Side-chain requirements for a nanobody against a DUF4286 family protein

A surface that mixes charged side chains, nonpolar patches and exposed backbone poses a chemical problem: a binder must cover the nonpolar parts while replacing the hydrogen bonds that polar groups lose when water is displaced. The site studied here, formed by helices, loops and strands of a DUF4286 family protein from Pseudomonadota, was of this kind.

Target sequence: MSVAPHLLVVAVQVDPAVEKDWNDWYDKVHLPDIAGCPGFLSGARYQSVDEKGERHYLTVYELSNPDALKTSEFAKLRGWGPFVGKVTYTSRCYSRLTGEKAGS

Starting nanobody sequence: DVQLQESGGGLVQAGGSLRLSCAASGSFSSFSDVGWWRQAPGKEREFVARIVRGDIIELADSVKGRFTISIDSAENTLALQMNRLKPEDTAVYYCFADTNREYWGQGTQVTVSS

All structures and binding effects described here were predicted by computation, and none was measured. Numbering is sequential along each chain and follows no antibody scheme.

In the starting model, the binder's CDR2 loop lay against the target's helical residues K70, A75 and K76. CDR3 hydrogen-bonded to target Y89 and S91, and its D98 formed a salt bridge with target R78, which CDR1 also touched. From the framework, W37 and W104 covered target V84, and E44 paired with target K86. Each round altered the best design so far, called the reference, and was compared with it.

1. V to L at position 52 with R to L at position 53 was likely an improvement. In CDR2, V52 had contacted target A75, and the longer leucine reached K76 as well. Binder L53 stayed against target A75 but gave up the arginine's hydrogen bond to the K70 backbone, while binder F96 and E102 lost contact with target V84. Better nonpolar coverage of the helix may have outweighed these losses. Both leucines were carried forward.

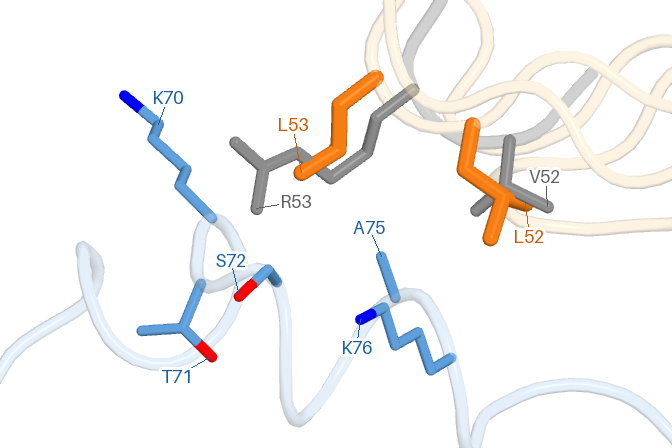
V to L at position 52 and R to L at position 53, with old side chains in gray, new ones in orange and target residues, including K70, A75 and K76, in blue. Throughout, dashed lines are the polar contacts of just the one model drawn; the description keeps to bonds found in a majority of the models.

2. The next mutant carried T to S at position 99, R to K at position 101 and E to Q at position 102; predicted binding was greatly diminished. In the reference, the backbones of binder T99 and R101 had hydrogen-bonded to target R78 and Y89, respectively, and binder E102 had lain against target W80 and Y89 while bonding to the G85 backbone. Although each substitution was conservative, the mutant could not be placed reliably on the target, so no contacts explained the decline.

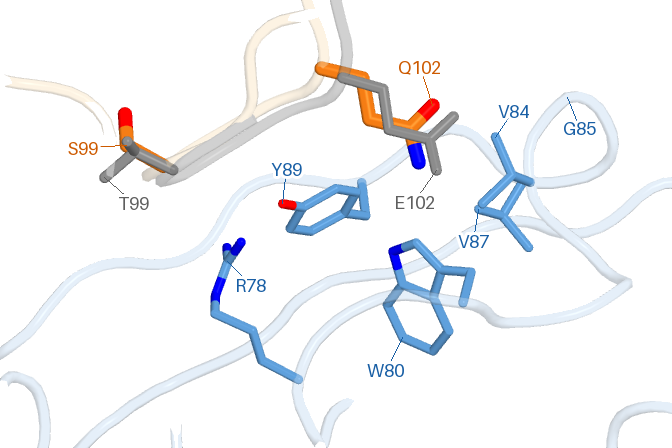
T to S at position 99 and E to Q at position 102, with target R78, W80, G85 and Y89.

3. R to Y at position 50, D to E at position 98 and N to P at position 100 likely made a far poorer binder than the reference. Binder R50 had only grazed target K76, but D98 had engaged target R78 and Y89, and N100 had paired backbone to backbone with target S91. No dependable complex emerged. A longer acid might have misaligned the salt bridge, and proline, which lacks an amide hydrogen, might have disturbed the backbone pairing.

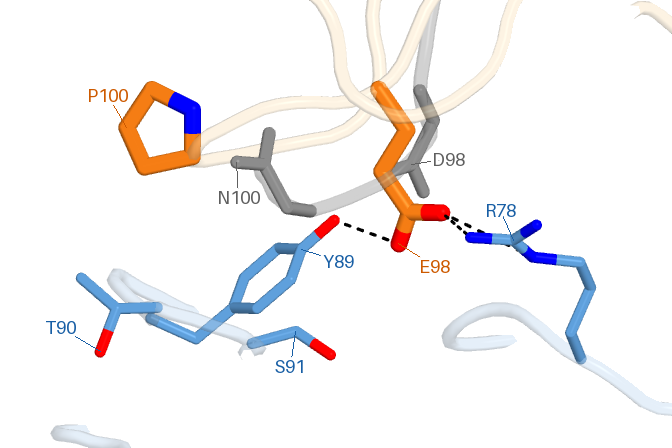
D to E at position 98 and N to P at position 100, with target R78, Y89 and S91.

4. The substitutions considered next were F to Y at position 96 and N to Y at position 100. Relative to the reference, predicted affinity was sharply lowered. Binder F96 had made marginal contact with target V84, and the bond from binder N100 to target S91 had used backbone atoms that tyrosine also has. With the new binding geometry uncertain, neither tyrosine could be singled out.

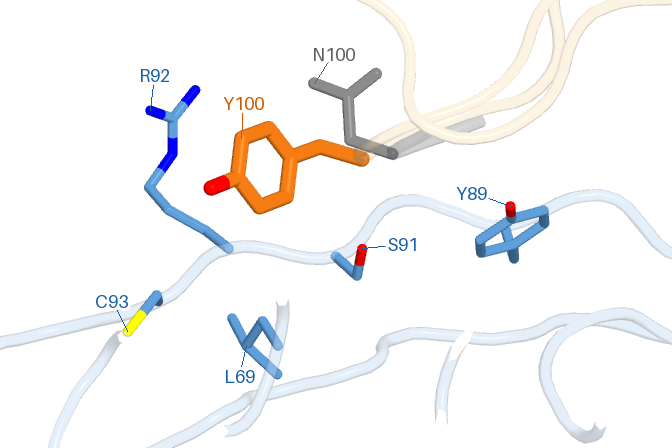
N to Y at position 100, with target L69, S91, R92 and C93.

5. Introducing L to I at position 52, L to D at position 53 and E to Q at position 102 brought a steep decline in predicted binding. The binder's leucines had covered target A75, and its E102 had met target W80 and Y89; the mutant had no trustworthy placement. Altered branching or a charge beside the alanine may have been unfavorable. Q102 had also appeared in round 2, but was never tested alone.

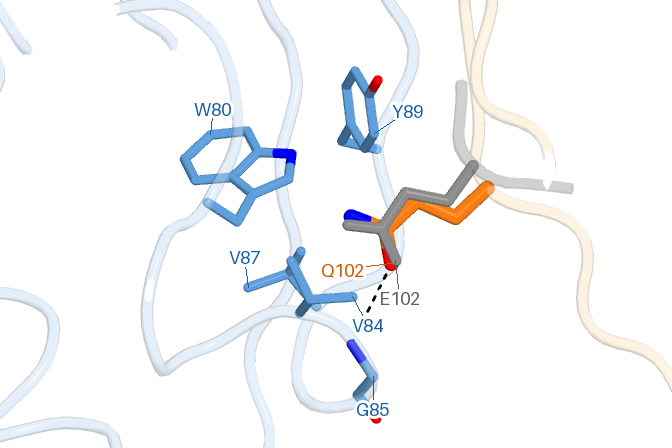
E to Q at position 102, with target W80, G85 and Y89.

6. S to W at position 32, T to L at position 99 and N to W at position 100 were together likely an improvement. Where binder S32 had touched only target R78, W32 also lay against L69 and F74 and hydrogen-bonded to the L69 backbone. Binder W100 kept the backbone pairing with target S91 and spread over L8, L69, S91, R92 and C93. Target R78 gained a salt bridge with binder D33 and packing from D98. Against this, binder L99 made no lasting contact, and binder positions 99, 101 and 102 lost their hydrogen bonds to the target. The broad indole rings plausibly buried enough nonpolar surface to compensate. All three substitutions entered the reference.

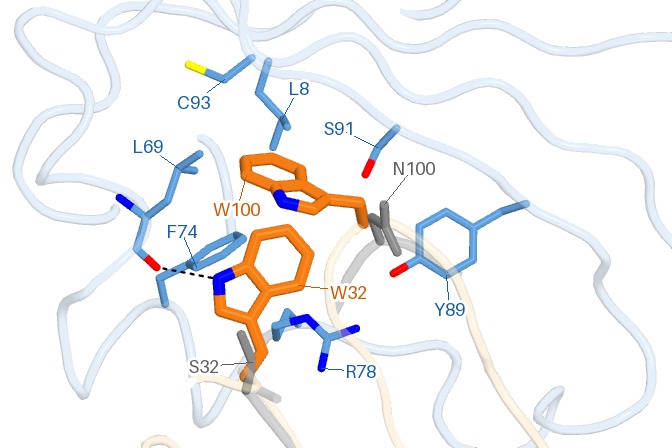
S to W at position 32 and N to W at position 100, with target L8, L69, F74, R78 and S91.

7. A further mutant combined L to Q at position 53, W to Y at position 100 and R to L at position 101; modelled binding was much diminished. The replaced residues had contacted target A75, the patch around S91, and T90, respectively. The model settled on no credible arrangement, so it showed only that keeping an aromatic ring at binder position 100 was insufficient in this combination.

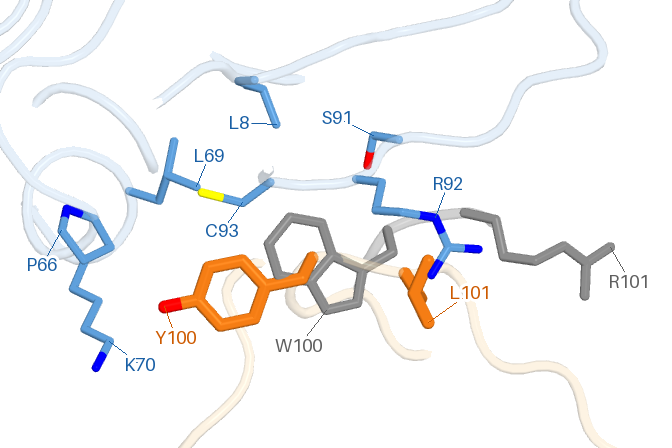
W to Y at position 100 and R to L at position 101, with target L8, L69, S91 and C93.

8. L to F at position 53, I to S at position 56 and W to L at position 100 likely gave a much poorer binder than the reference. Binder L53 had rested on target A75, and I56 on target S72 and K76. Smaller side chains at positions 56 and 100 may have withdrawn packing from both CDR2 and CDR3, although the complex was too uncertain to confirm this.

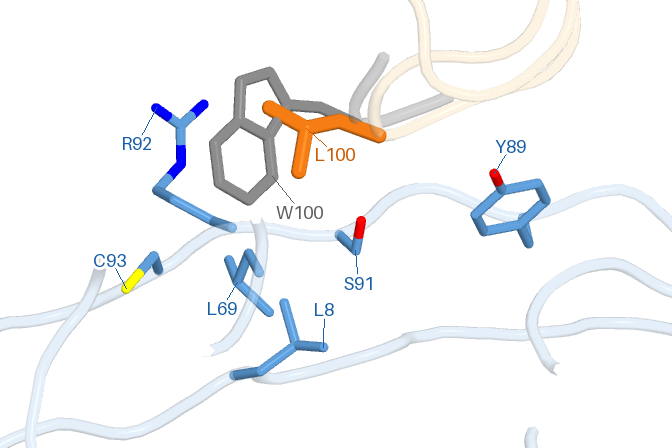
W to L at position 100, with target L8, L69, S91 and C93.

9. This round concerned L to V at position 52 alone. Expected affinity fell far below that of the reference. Valine kept target A75 but no longer reached K76. Farther away, binder W32 lost its packing against target L69, and W100 lost target L8. This reversion isolated the value of L52, whose extra reach may have helped to seat the other loops as well.

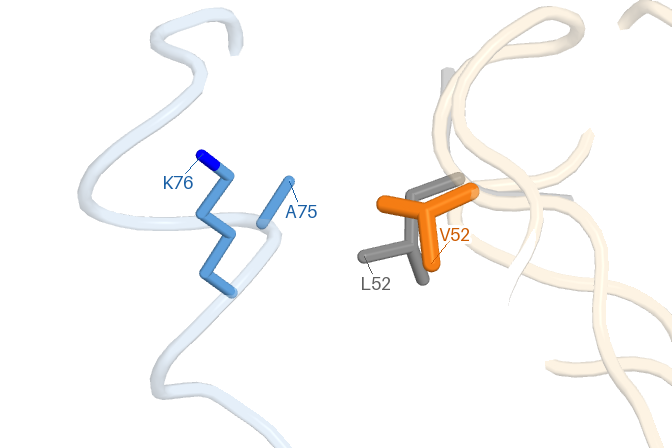
L to V at position 52, with target A75 and K76.

10. Introducing D to E at position 33 gave an improvement in predicted binding. Both acids formed a salt bridge from CDR1 to target R78, so the contacts did not account for the gain. The added methylene may have let the carboxylate meet the arginine with less strain. E33 was retained in the new reference.

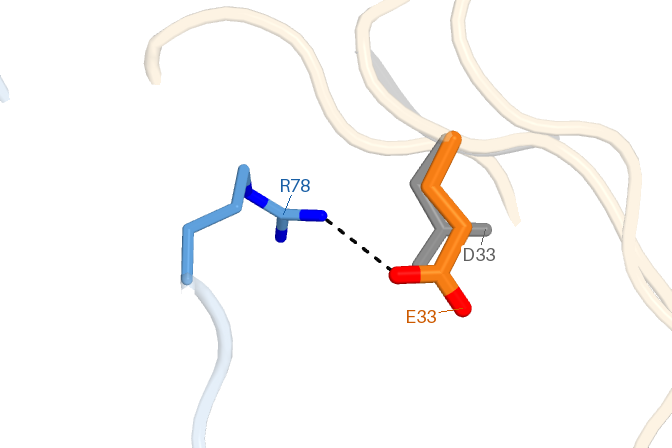
D to E at position 33, with target R78.

11. L to K at position 52, L to I at position 53 and E to V at position 58 were likely a large setback. Binder K52 replaced packing against target A75 and K76 with hydrogen bonds to their backbone. Binder I53 scarcely reached target A75, and V58 lost the glutamate's faint contact with target K76. Binder F96, E102 and W104 gained contacts at target V84 and G85, but W32 let go of target L69 and W100 of target L8. As in round 9, changing CDR2 appeared to unseat the tryptophans.

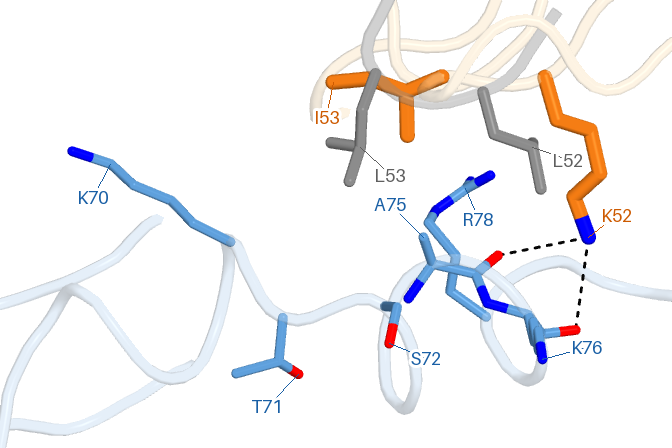
L to K at position 52 and L to I at position 53, with target K70, A75 and K76.

12. The next mutant carried only L to Y at position 53; computed binding was diminished. The tyrosine lay against target K70 instead of A75. Its ring was perhaps too large for the place that leucine had occupied beside the alanine, and the new contact apparently did not repay the loss.

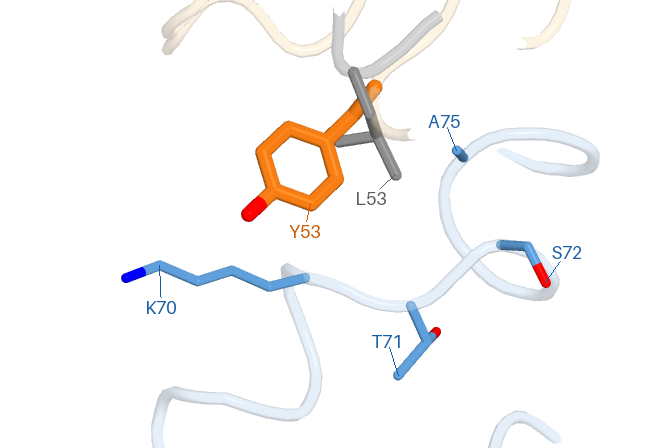
L to Y at position 53, with target K70, T71, S72 and A75.

13. W to I at position 100 with E to F at position 102 likely produced a far poorer binder than the reference. Binder W100 had spanned the patch containing target L8, L69 and C93, and E102 had leaned on target Y89. No reliable bound structure was obtained. Isoleucine probably could not cover the same area as an indole, but its effect was inseparable from that of the phenylalanine.

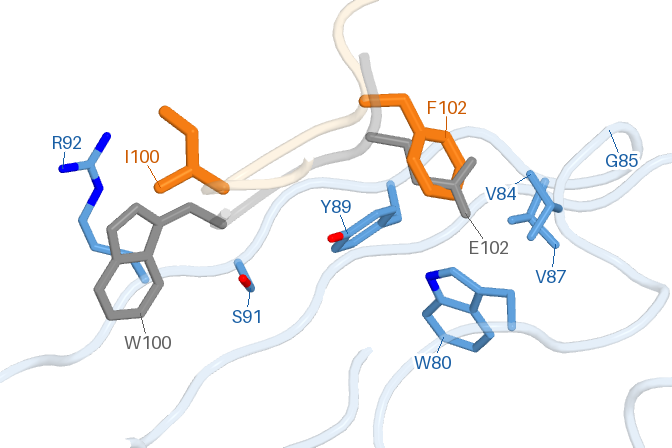
W to I at position 100 and E to F at position 102, with target W80, Y89, S91 and R92.

14. Next came L to G at position 53 and W to Q at position 100. Relative to the reference, modelled affinity was greatly lowered. Binder Q100 preserved the backbone pairing and contact with target S91 but lost the surrounding patch, and G53 hardly met target A75. Binder W32 also lost its hydrogen bond to target L69, and L52 its contact with target K76. Gains at target V84 and G85 seemed a poor exchange for this packing.

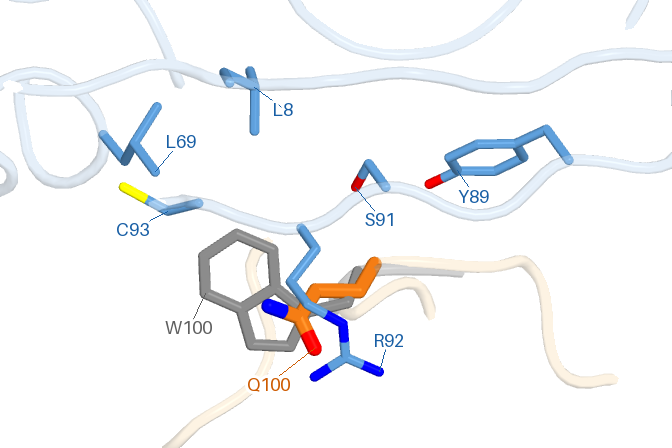
W to Q at position 100, with target L8, L69, S91 and C93.

15. Introducing W to S at position 32, E to D at position 33 and W to N at position 100 caused a large decline in predicted binding. With these starting residues restored, binder S32 touched only target R78, D33 merely brushed it, and N100 kept just its backbone bond to target S91. Backbone hydrogen bonds from binder positions 99 and 101 to target R78 and Y89 returned, but were apparently worth less than the tryptophan contacts and salt bridge together.

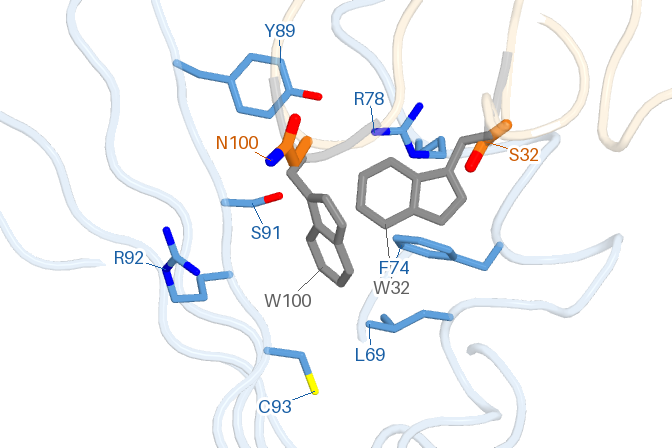
W to S at position 32 and W to N at position 100, with target L69, F74, R78 and S91.

16. W to Y at position 32, L to D at position 53 and W to Q at position 100 were likely a major setback. Binder Y32 retained target R78 but reached neither L69 nor F74, and Q100 held only the backbone bond to target S91. Binder D53 still touched target A75, although binder L52 no longer did. Contacts again appeared at target V84 and G85 without rescuing the design, suggesting that the lost packing mattered more.

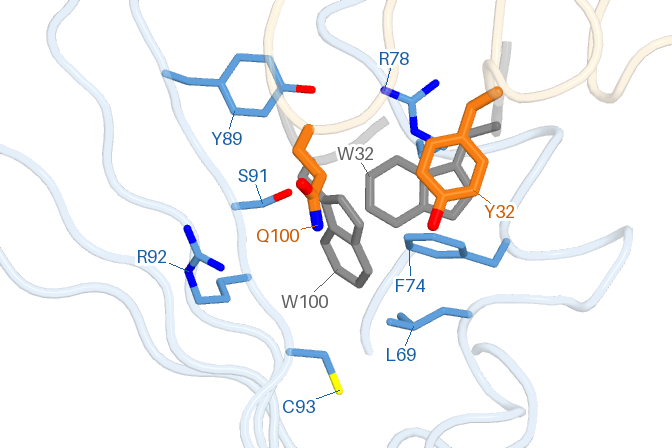
W to Y at position 32 and W to Q at position 100, with target L69, F74, R78 and S91.

The best design overall was that of round 10, which differed from the start by W32, E33, L52, L53, L99 and W100. It was predicted to bind far better than the starting nanobody, and its interface was modelled with confidence.

Final nanobody sequence: DVQLQESGGGLVQAGGSLRLSCAASGSFSSFWEVGWWRQAPGKEREFVARILLGDIIELADSVKGRFTISIDSAENTLALQMNRLKPEDTAVYYCFADLWREYWGQGTQVTVSS

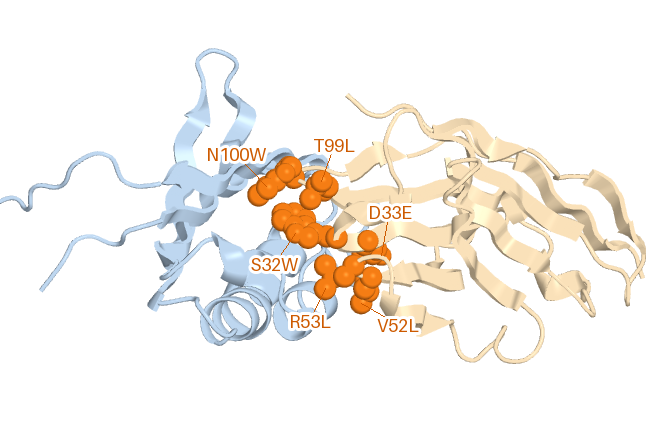
The whole final complex, with the target in pale blue, the binder in pale orange and side chains that differ from the start as orange spheres.

Taken together, the predictions favored broad nonpolar packing around a charged anchor. Tryptophans at binder positions 32 and 100 covered the target surface around L8, L69, F74 and C93 while hydrogen-bonding to the L69 backbone and to S91. Every design that replaced either fared far worse, although neither was changed alone. Target R78 was met by acids at binder positions 33 and 98, with glutamate preferred at 33 and aspartate retained at 98. The target helix at A75 and K76 suited the aliphatic binder residues L52, L53 and I56, and single substitutions supported leucine over valine at 52 and over tyrosine at 53. Binder W37, W104 and E44 held target V84 and K86 but were never varied, and L99 had no demonstrated role.

The predictions disfavored shortening position 52 or placing tyrosine at 53, as well as combinations that put charged residues in place of those leucines or smaller residues in place of the tryptophans. Extra hydrogen bonds, or added contacts near target V84 and G85, were not favored when they came at the expense of this packing.